The binder covered a surface of the ATP-dependent Clp protease proteolytic subunit from Arsenicicoccus piscis that ran from a partly charged helix, across strands bearing aromatic and aliphatic side chains, to loops near the C-terminus.

Target sequence: MLSSRPRARAPARVSPEGRDEQLPDPVRDDADQPGERTVDVYSRLLSERIIYLGTGIDDGVANTVIAQLIHLESESPDQPIALYVNSPGGSIPAMLAIYDAMQFVRCEVHTTCVGEAASTAAVLVAGGEAGHRSMLPHGRVVIHAPAAEGRGAIPDLILEADEVERVRTLLEEILARHTGRSCEQIREDTERDLILTAERALDYGVIDAIMTTRGER

Starting binder, a helical minibinder of 68 residues: SEEEEKIHQEFFEEQAEASEIYREKMAKAEDEGDEEEMEKVLEEYYVTQAEILLEFLDKLDEAQEAEQ

Computed backbone of the complex, before any changes:
């Protein structure tokens, strides 16, 4: 694949495509090369208006997803964007950046859980366009309360606990908004891990449908 | 439909297989402290999972068209 140019950091790639693929000659090396496979996948996803969140969430992943949201909006601000999620979650600030971008763009962002949406990733699934949040039948959504780890003097530990509580409240407020449940209900339900199969995620309000067909785009 | 159930089951199985391979390769790369290999393993995993997703979507589209 690609005489080229595989990036070190997957899957967080910004939209592609001014690379060799404009030139007829690169074709002879090309569909089977590792970097070209990566470029082909990103090109195919974007041509379908799909963003695939298939790894843990860190700053690099968030930057890529945000760039893809902005790119797809600029191409067609009136067409929905399909965000497929298979992720164990990750950085809360990175997830919040993605969440904010999803709310900001003019396009509806339709979310689908394909496999697992855990922790921060569950928030992204719930944060999709109302009526257009889906899950495949064998998937699961897992919601955890955030936890702190800290070392130091007692005043430092108190500051860390305060930040964990602030973030927990924020995530509970976001989930309450998108599920229609109260913040108090969310807090009670997530005192331990809340594990939701497809039917339970539907009943809980994280999703609107269990996806058996692709539907309209 | 039975065809759609088969398509969903195959998708789930392919995802699980790719995830298992990823975990094994990532654990080895982490144990060796090989950050370059860790990045390659992650990219390979993402690309494989994205290809599995795209094939799944194509199969669903084809099955839906056949029912019409």
């Amino acid at each position: 694949m690609l005489s080229s140019r595989p990036r070190a950091r997957a899957p967080a790639r910004v939209s592609p495509e001014g690379r060799d693929e404009q030139l007829p000659d690169p074709v002879r090396d090309d569909a089977d090369q590792p970097g070209e496979r990566t470029v082909d996948v990103y090109s195919r996803l974007l041509s379908e208006r799909i963003i695939y969140l298939g790894t843990g969430i860190d700053d690099g992943v968030a930057n890529t997803v945000i760039a893809q949201l902005i790119h797809l909006e600029s191409e067609s601000p009136d067409q929905p964007i399909a965000l497929y999620v298979n992720s164990p979650g990750g950085s809360i600030p990175a997830m919040l950046a993605i969440y904010d971008a999803m709310q900001f763009v003019r396009c509806e962002v339709h979310t689908t859980c394909v496999g697992e949406a855990a922790s921060t990733a569950a928030v992204l699934v719930a944060g999709g366009e109302a009526g257009h949040r889906s899950m495949l039948p064998h998937g699961r959504v897992v919601i955890h309360a955030p936890a702190a780890e800290g070392r130091g003097a007692i005043p430092d530990l108190i500051l860390e606990a305060d930040e964990v509580e602030r973030v927990r409240t924020l995530l509970e407020e976001i989930l309450a908004r998108h599920t229609g449940r109260s913040c108090e209900q969310i807090r009670e339900d997530t005192e331990r891990d809340l594990i939701l199969t497809a039917e339970r995620a539907l009943d809980y309000g994280v999703i609107d449908a269990i996806m058996t067909t692709r539907g309209e785009r | 439909s039975e065809e759609e159930e088969k398509i969903h089951q195959e998708f789930f199985e392919e995802q699980a297989e790719a995830s298992e391979i990823y975990r094994e390769k990532m654990a080895k790369a982490e144990d060796e402290g090989d950050e370059e290999e860790m990045e390659k393993v992650l990219e390979e995993y993402y690309v494989t999972q994205a290809e599995i997703l795209l094939e799944f979507l194509d199969k669903l589209d084809e099955a839906q068209e056949a029912e019409q």

All structures and effects on binding described here were computed, and none was measured. Mutations always refer to the binder. Each design was built on the working design, the best so far, and compared with it.

The first design combined E39A, L42V and E43N in the binder's second helix. Glu39 had no steady contact, Leu42 grazed target Thr55, and Glu43 hydrogen-bonded to target Thr38. What followed for predicted binding was a large impairment. Asn43 kept the hydrogen bond, but neither Ala39 nor Val42 held a contact, and the binder shifted. The contacts did not identify a cause.

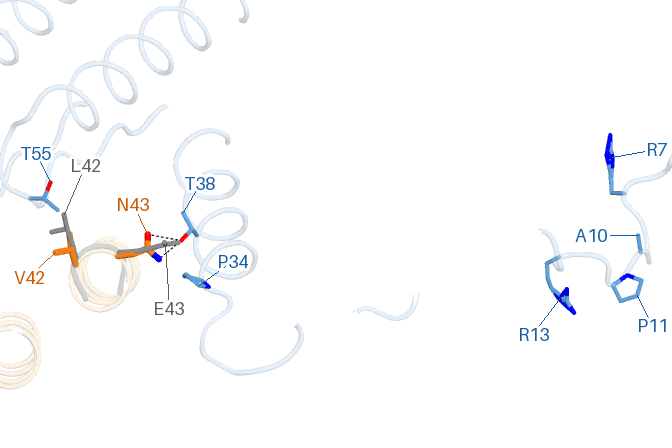
E43N and L42V near target Thr38 and Thr55, with old side chains gray, new ones orange and target residues blue. The close-ups each come from a single predicted structure, whose polar contacts are dashed; the text goes by what most predictions agree on, which may be fewer bonds.

Next came Q9V, L42M and L54F. Gln9 and Leu42 brushed target His138 and Thr55 respectively, while Leu54 lay against target Arg44 and Leu45. This binder was predicted to engage the target less tightly than the working design. Met42 packed against Thr55, Val9 and Phe54 kept the old partners, and binder Glu5 gained a hydrogen bond to His138. Binder Glu51, however, left target Val41, perhaps displaced by the bulkier ring at 54.

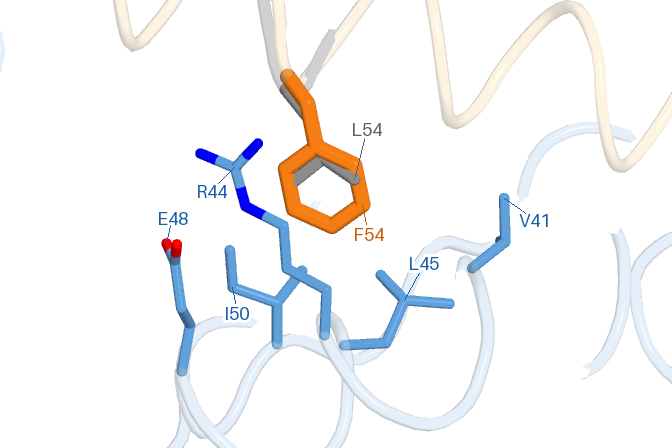
L54F beside target Val41, Arg44 and Leu45.

F11H and Y46F altered two aromatic residues. Phe11 rested on target Val114 and Leu136; Tyr46 packed against target Tyr42, Tyr52 and Thr55 and hydrogen-bonded to the Tyr52 backbone. The variant roughly kept its predicted affinity and was not adopted. His11 made only slight contact, Phe46 retained the packing without the hydrogen bond, and binder Gln15 lost its bond to the Val114 backbone. The ring at 46 seemed to matter more than its hydroxyl.

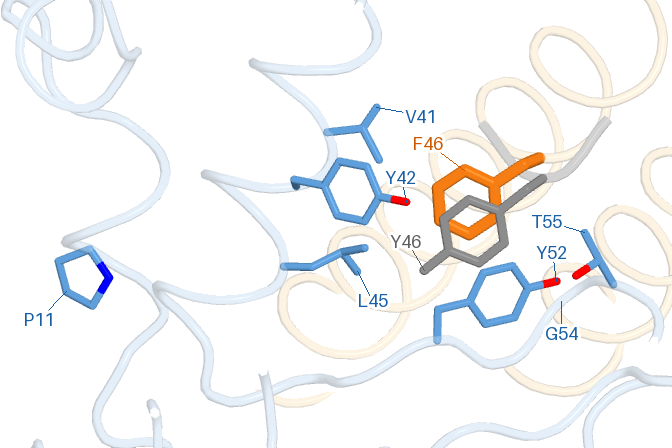
Y46F among target Tyr42, Tyr52 and Thr55.

V47I, D58N and L60F were tried together. Val47 sat against target Arg37 and Thr38, Asp58 formed a salt bridge with target Arg44, and Leu60 grazed target Thr212 and Arg214. The mutations greatly destabilized the modelled complex. No reliable pose emerged, so losing the charge that complemented Arg44 was only one possible explanation.

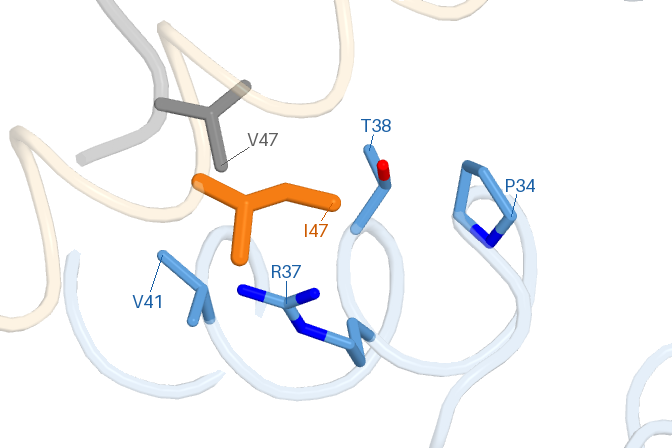
V47I near target Arg37, Thr38 and Val41.

Q15N and E43D shortened two hydrogen-bonding side chains: Gln15 reached the backbone of target Val114, and Glu43 reached target Thr38. Computed binding was severely impaired. Asn15 merely brushed target Tyr52 and Asn86, Asp43 had no steady partner, and binder Tyr46 stopped packing against Tyr52. The shorter side chains probably could not span the gaps.

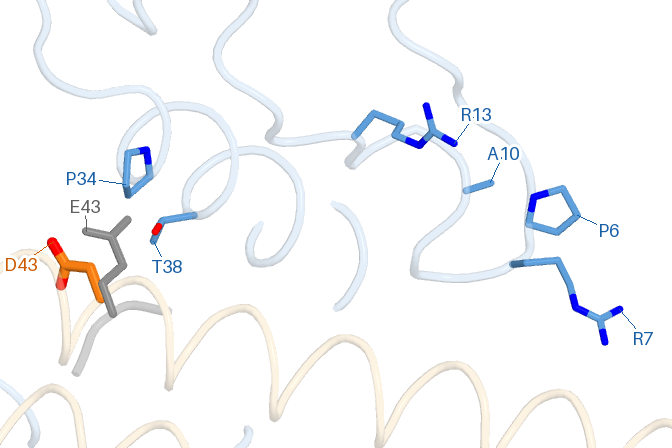
E43D near target Pro34 and Thr38.

The next design carried E39R, L57K and L60Q. Glu39 had no regular partner, Leu57 packed against target Tyr84 and Arg214, and Leu60 lightly touched target Thr212 and Arg214. The binder was expected to engage far less tightly than the working design. It could not be placed with confidence; a lysine in a hydrophobic contact beside an arginine may have contributed.

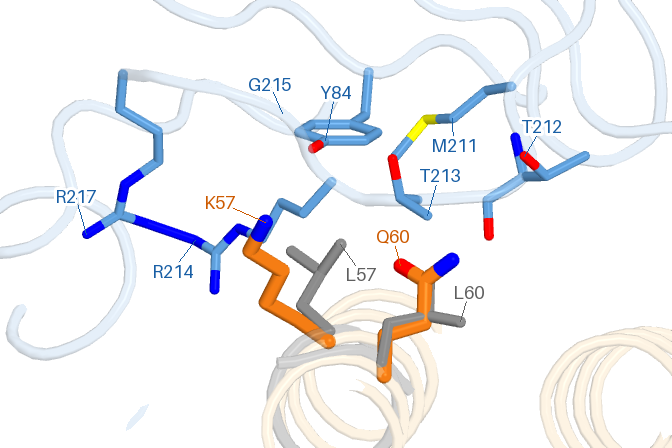
L57K and L60Q, laid onto the earlier design's pose, near target Tyr84, Thr212 and Arg214.

Y45S and L57Y followed. Tyr45 skimmed target Gly54 and Asn86, and Leu57 lay against target Tyr84 and Arg214. The variant lost much of its predicted affinity. Its pose was uncertain, leaving open whether removing one ring or adding the other was responsible.

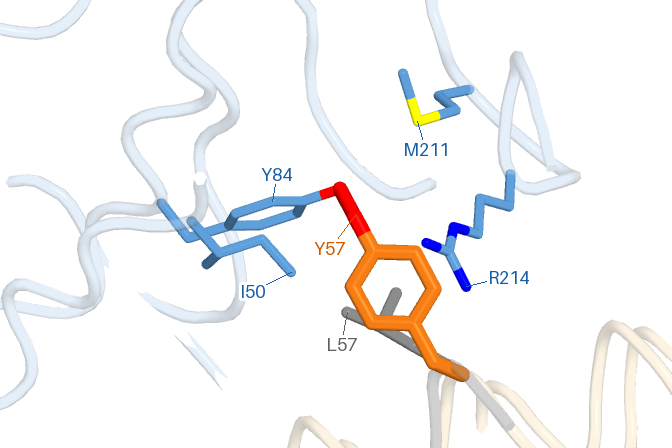
L57Y near target Ile50, Tyr84 and Arg214.

E43Q and D58A removed two negative charges, Glu43 at target Thr38 and Asp58 at target Arg44. The computed complex was strongly destabilized. Gln43 still hydrogen-bonded to Thr38, whereas Ala58 had no steady contact. The missing salt bridge was the most visible explanation, although the change at 43 could also have mattered.

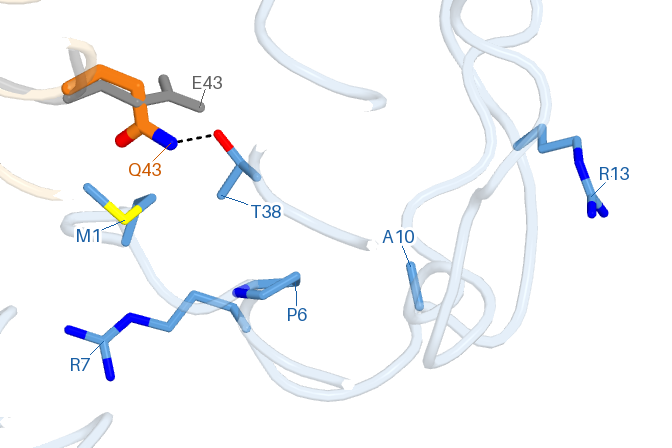
E43Q near target Arg13 and Thr38.

V47Y and L57Y placed tyrosines where Val47 met target Arg37 and Thr38 and where Leu57 met target Tyr84 and Arg214. The predicted result was a large impairment of binding. No dependable pose was found; one or both rings may have been too bulky.

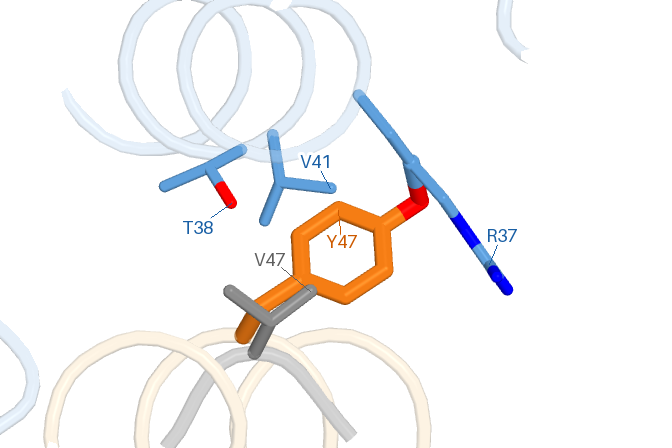
V47Y near target Arg37, Thr38 and Val41.

F11H returned alongside Q15Y in the first helix. Phe11 lay on target Val114 and Leu136, and Gln15 hydrogen-bonded to the Val114 backbone. This binder was predicted to engage more tightly and became the working design. His11 again made little contact, but Tyr15 packed against target Asn86 and Gly115 and hydrogen-bonded to Asn86, as binder Tyr45 now did too. Tyrosine's reach and flat ring plausibly suited this patch, though Q15Y was never tested alone.

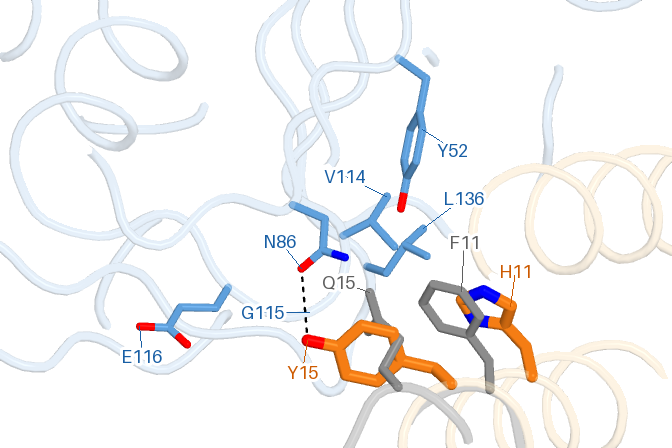
Q15Y and F11H near target Asn86, Val114, Gly115 and Leu136.

E39F and Y46H came next. In the working design, Glu39 touched target Leu2, and Tyr46 packed against target Arg5, Tyr42, Tyr52 and Thr55. The variant lost predicted affinity. Phe39 found no steady partner, and His46 lay against target Gly54 and Thr55, hydrogen-bonding to the Gly54 backbone. The pose shifted, and binder Glu43 lost its bond to target Thr38. The smaller, more polar ring may have been a poor match for the two target tyrosines.

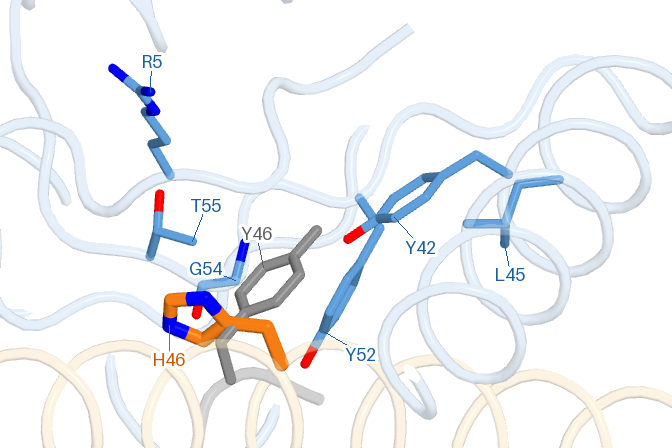
Y46H near target Tyr42, Tyr52, Gly54 and Thr55.

Another design joined Y46F, V47L and F56M. Tyr46 sat among target Arg5, Tyr42, Tyr52 and Thr55, Val47 against target Arg37 and Thr38, and Phe56 against target Leu136. The mutations stabilized the modelled complex, and all were carried forward. Phe46 kept every partner except Arg5, Met56 stayed on Leu136, and Leu47 additionally reached target Val41. That extra hydrophobic contact may have helped, but its effect was not isolated.

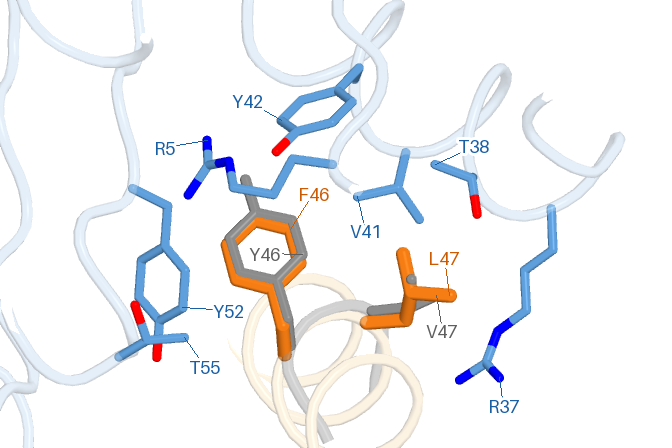
Y46F and V47L near target Arg37, Val41, Tyr42 and Tyr52.

L57F and D61E enlarged Leu57, which touched target Tyr84 and Arg214, and Asp61, which formed a salt bridge with Arg214. Predicted binding suffered greatly. Phe57 added contact with target Ile50, but the binder shifted and Glu61 only grazed Arg214. The added bulk may have disturbed the register needed for the salt bridge.

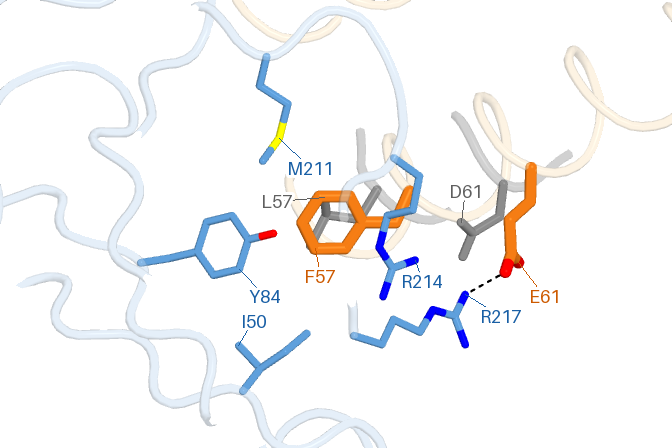
L57F and D61E near target Ile50, Tyr84 and Arg214.

Y45W and L60V replaced Tyr45, hydrogen-bonded to target Asn86, and Leu60, at the edge of target Thr212 and Arg214. The binder was predicted to engage much less tightly than the working design. Trp45 only brushed Asn86, and Val60 made no steady contact. Binder Gln49 gained hydrogen bonds to target Tyr52, Gly54 and Asn86, but Glu43, Phe46 and Ala50 lost their contacts with target Thr38, Thr55 and Tyr52 respectively. The new bonds apparently did not compensate.

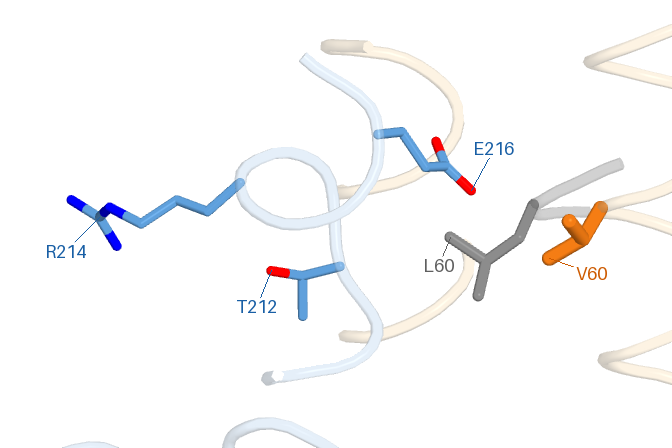
L60V near target Thr212 and Arg214.

L42T and Q49T introduced threonines where Leu42 rested on target Thr55 and Gln49 on target Tyr52. The variant gained predicted affinity and became the working design. Both contacts survived, and Thr49 added a hydrogen bond to Tyr52. A compact side chain able both to pack and to hydrogen-bond plausibly suited that tyrosine, though Thr42 may have shared the credit.

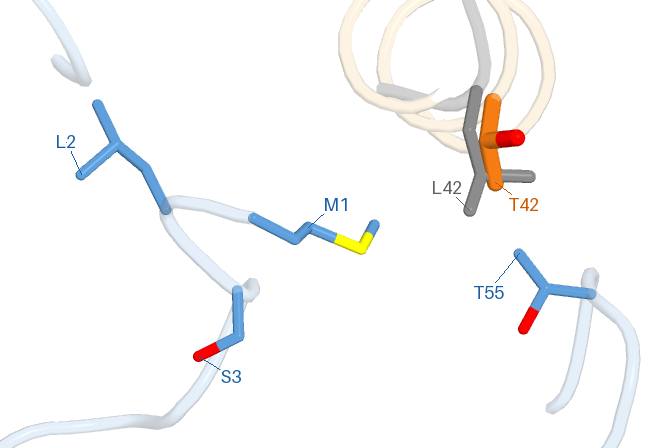
L42T near target Leu2 and Thr55.

F12W and L57R changed Phe12, against target His138, and Leu57, against target Tyr84 and Arg214. The computed complex was destabilized. Trp12 stayed on His138. Arg57 formed a salt bridge with target Glu48, packed against target Ile50 and Tyr84, and hydrogen-bonded to Tyr84. However, it left Arg214, and binder Asp61 lost a salt bridge to target Arg217. Another positive charge may have been unwelcome near these arginines.

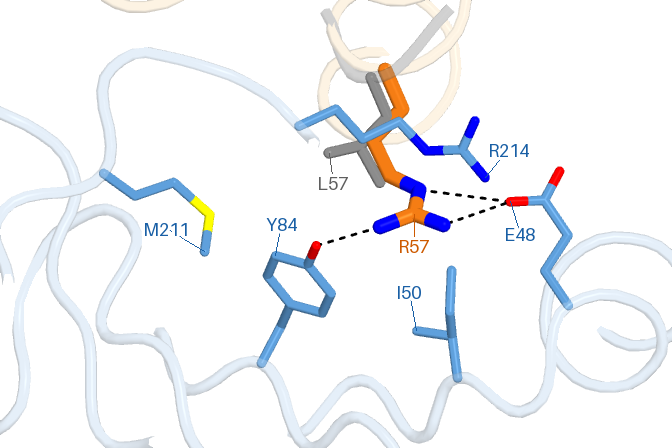
L57R near target Glu48, Tyr84 and Arg214.

The best design overall carried F11H, Q15Y, L42T, Y46F, V47L, Q49T and F56M. It was predicted to bind far better than the starting binder, with a confidently modelled interface.

Final sequence: SEEEEKIHQEHFEEYAEASEIYREKMAKAEDEGDEEEMEKVTEEYFLTTAEILLEMLDKLDEAQEAEQ

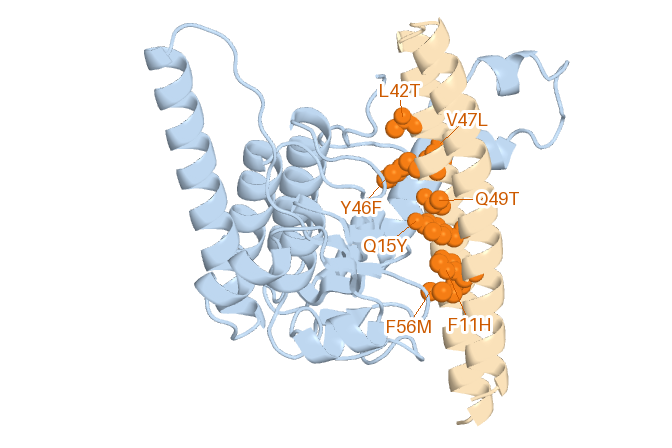
The whole final complex, with the target pale blue, the binder pale orange and side chains that differ from the start as orange spheres.

The predictions favored a hydrophobic stripe along the binder's second helix: Phe46 and Ala50 against target Tyr52, Leu47 reaching target Val41, Leu54 against target Leu45, Leu53 and Leu57 against target Tyr84, and Met56 against target Leu136. Acidic binder residues flanked it, with Glu44 and Glu51 pairing with target Arg37, Asp58 with Arg44, and Asp61 with Arg214 and Arg217. Favored hydrogen bonds ran from binder Tyr15 and Tyr45 to target Asn86, from Thr49 to target Tyr52, and from Glu43 to target Thr38. On the first helix, His8 and Phe12 covered target Pro137 and His138.

The predictions disfavored aromatic or basic replacements for binder Leu57, tyrosine at 47, histidine at 46, loss of the charge at 58, and every replacement tried for Glu43, Tyr45 and Leu60. Because mutations always came in groups, these were cautions about combinations more than verdicts on single residues.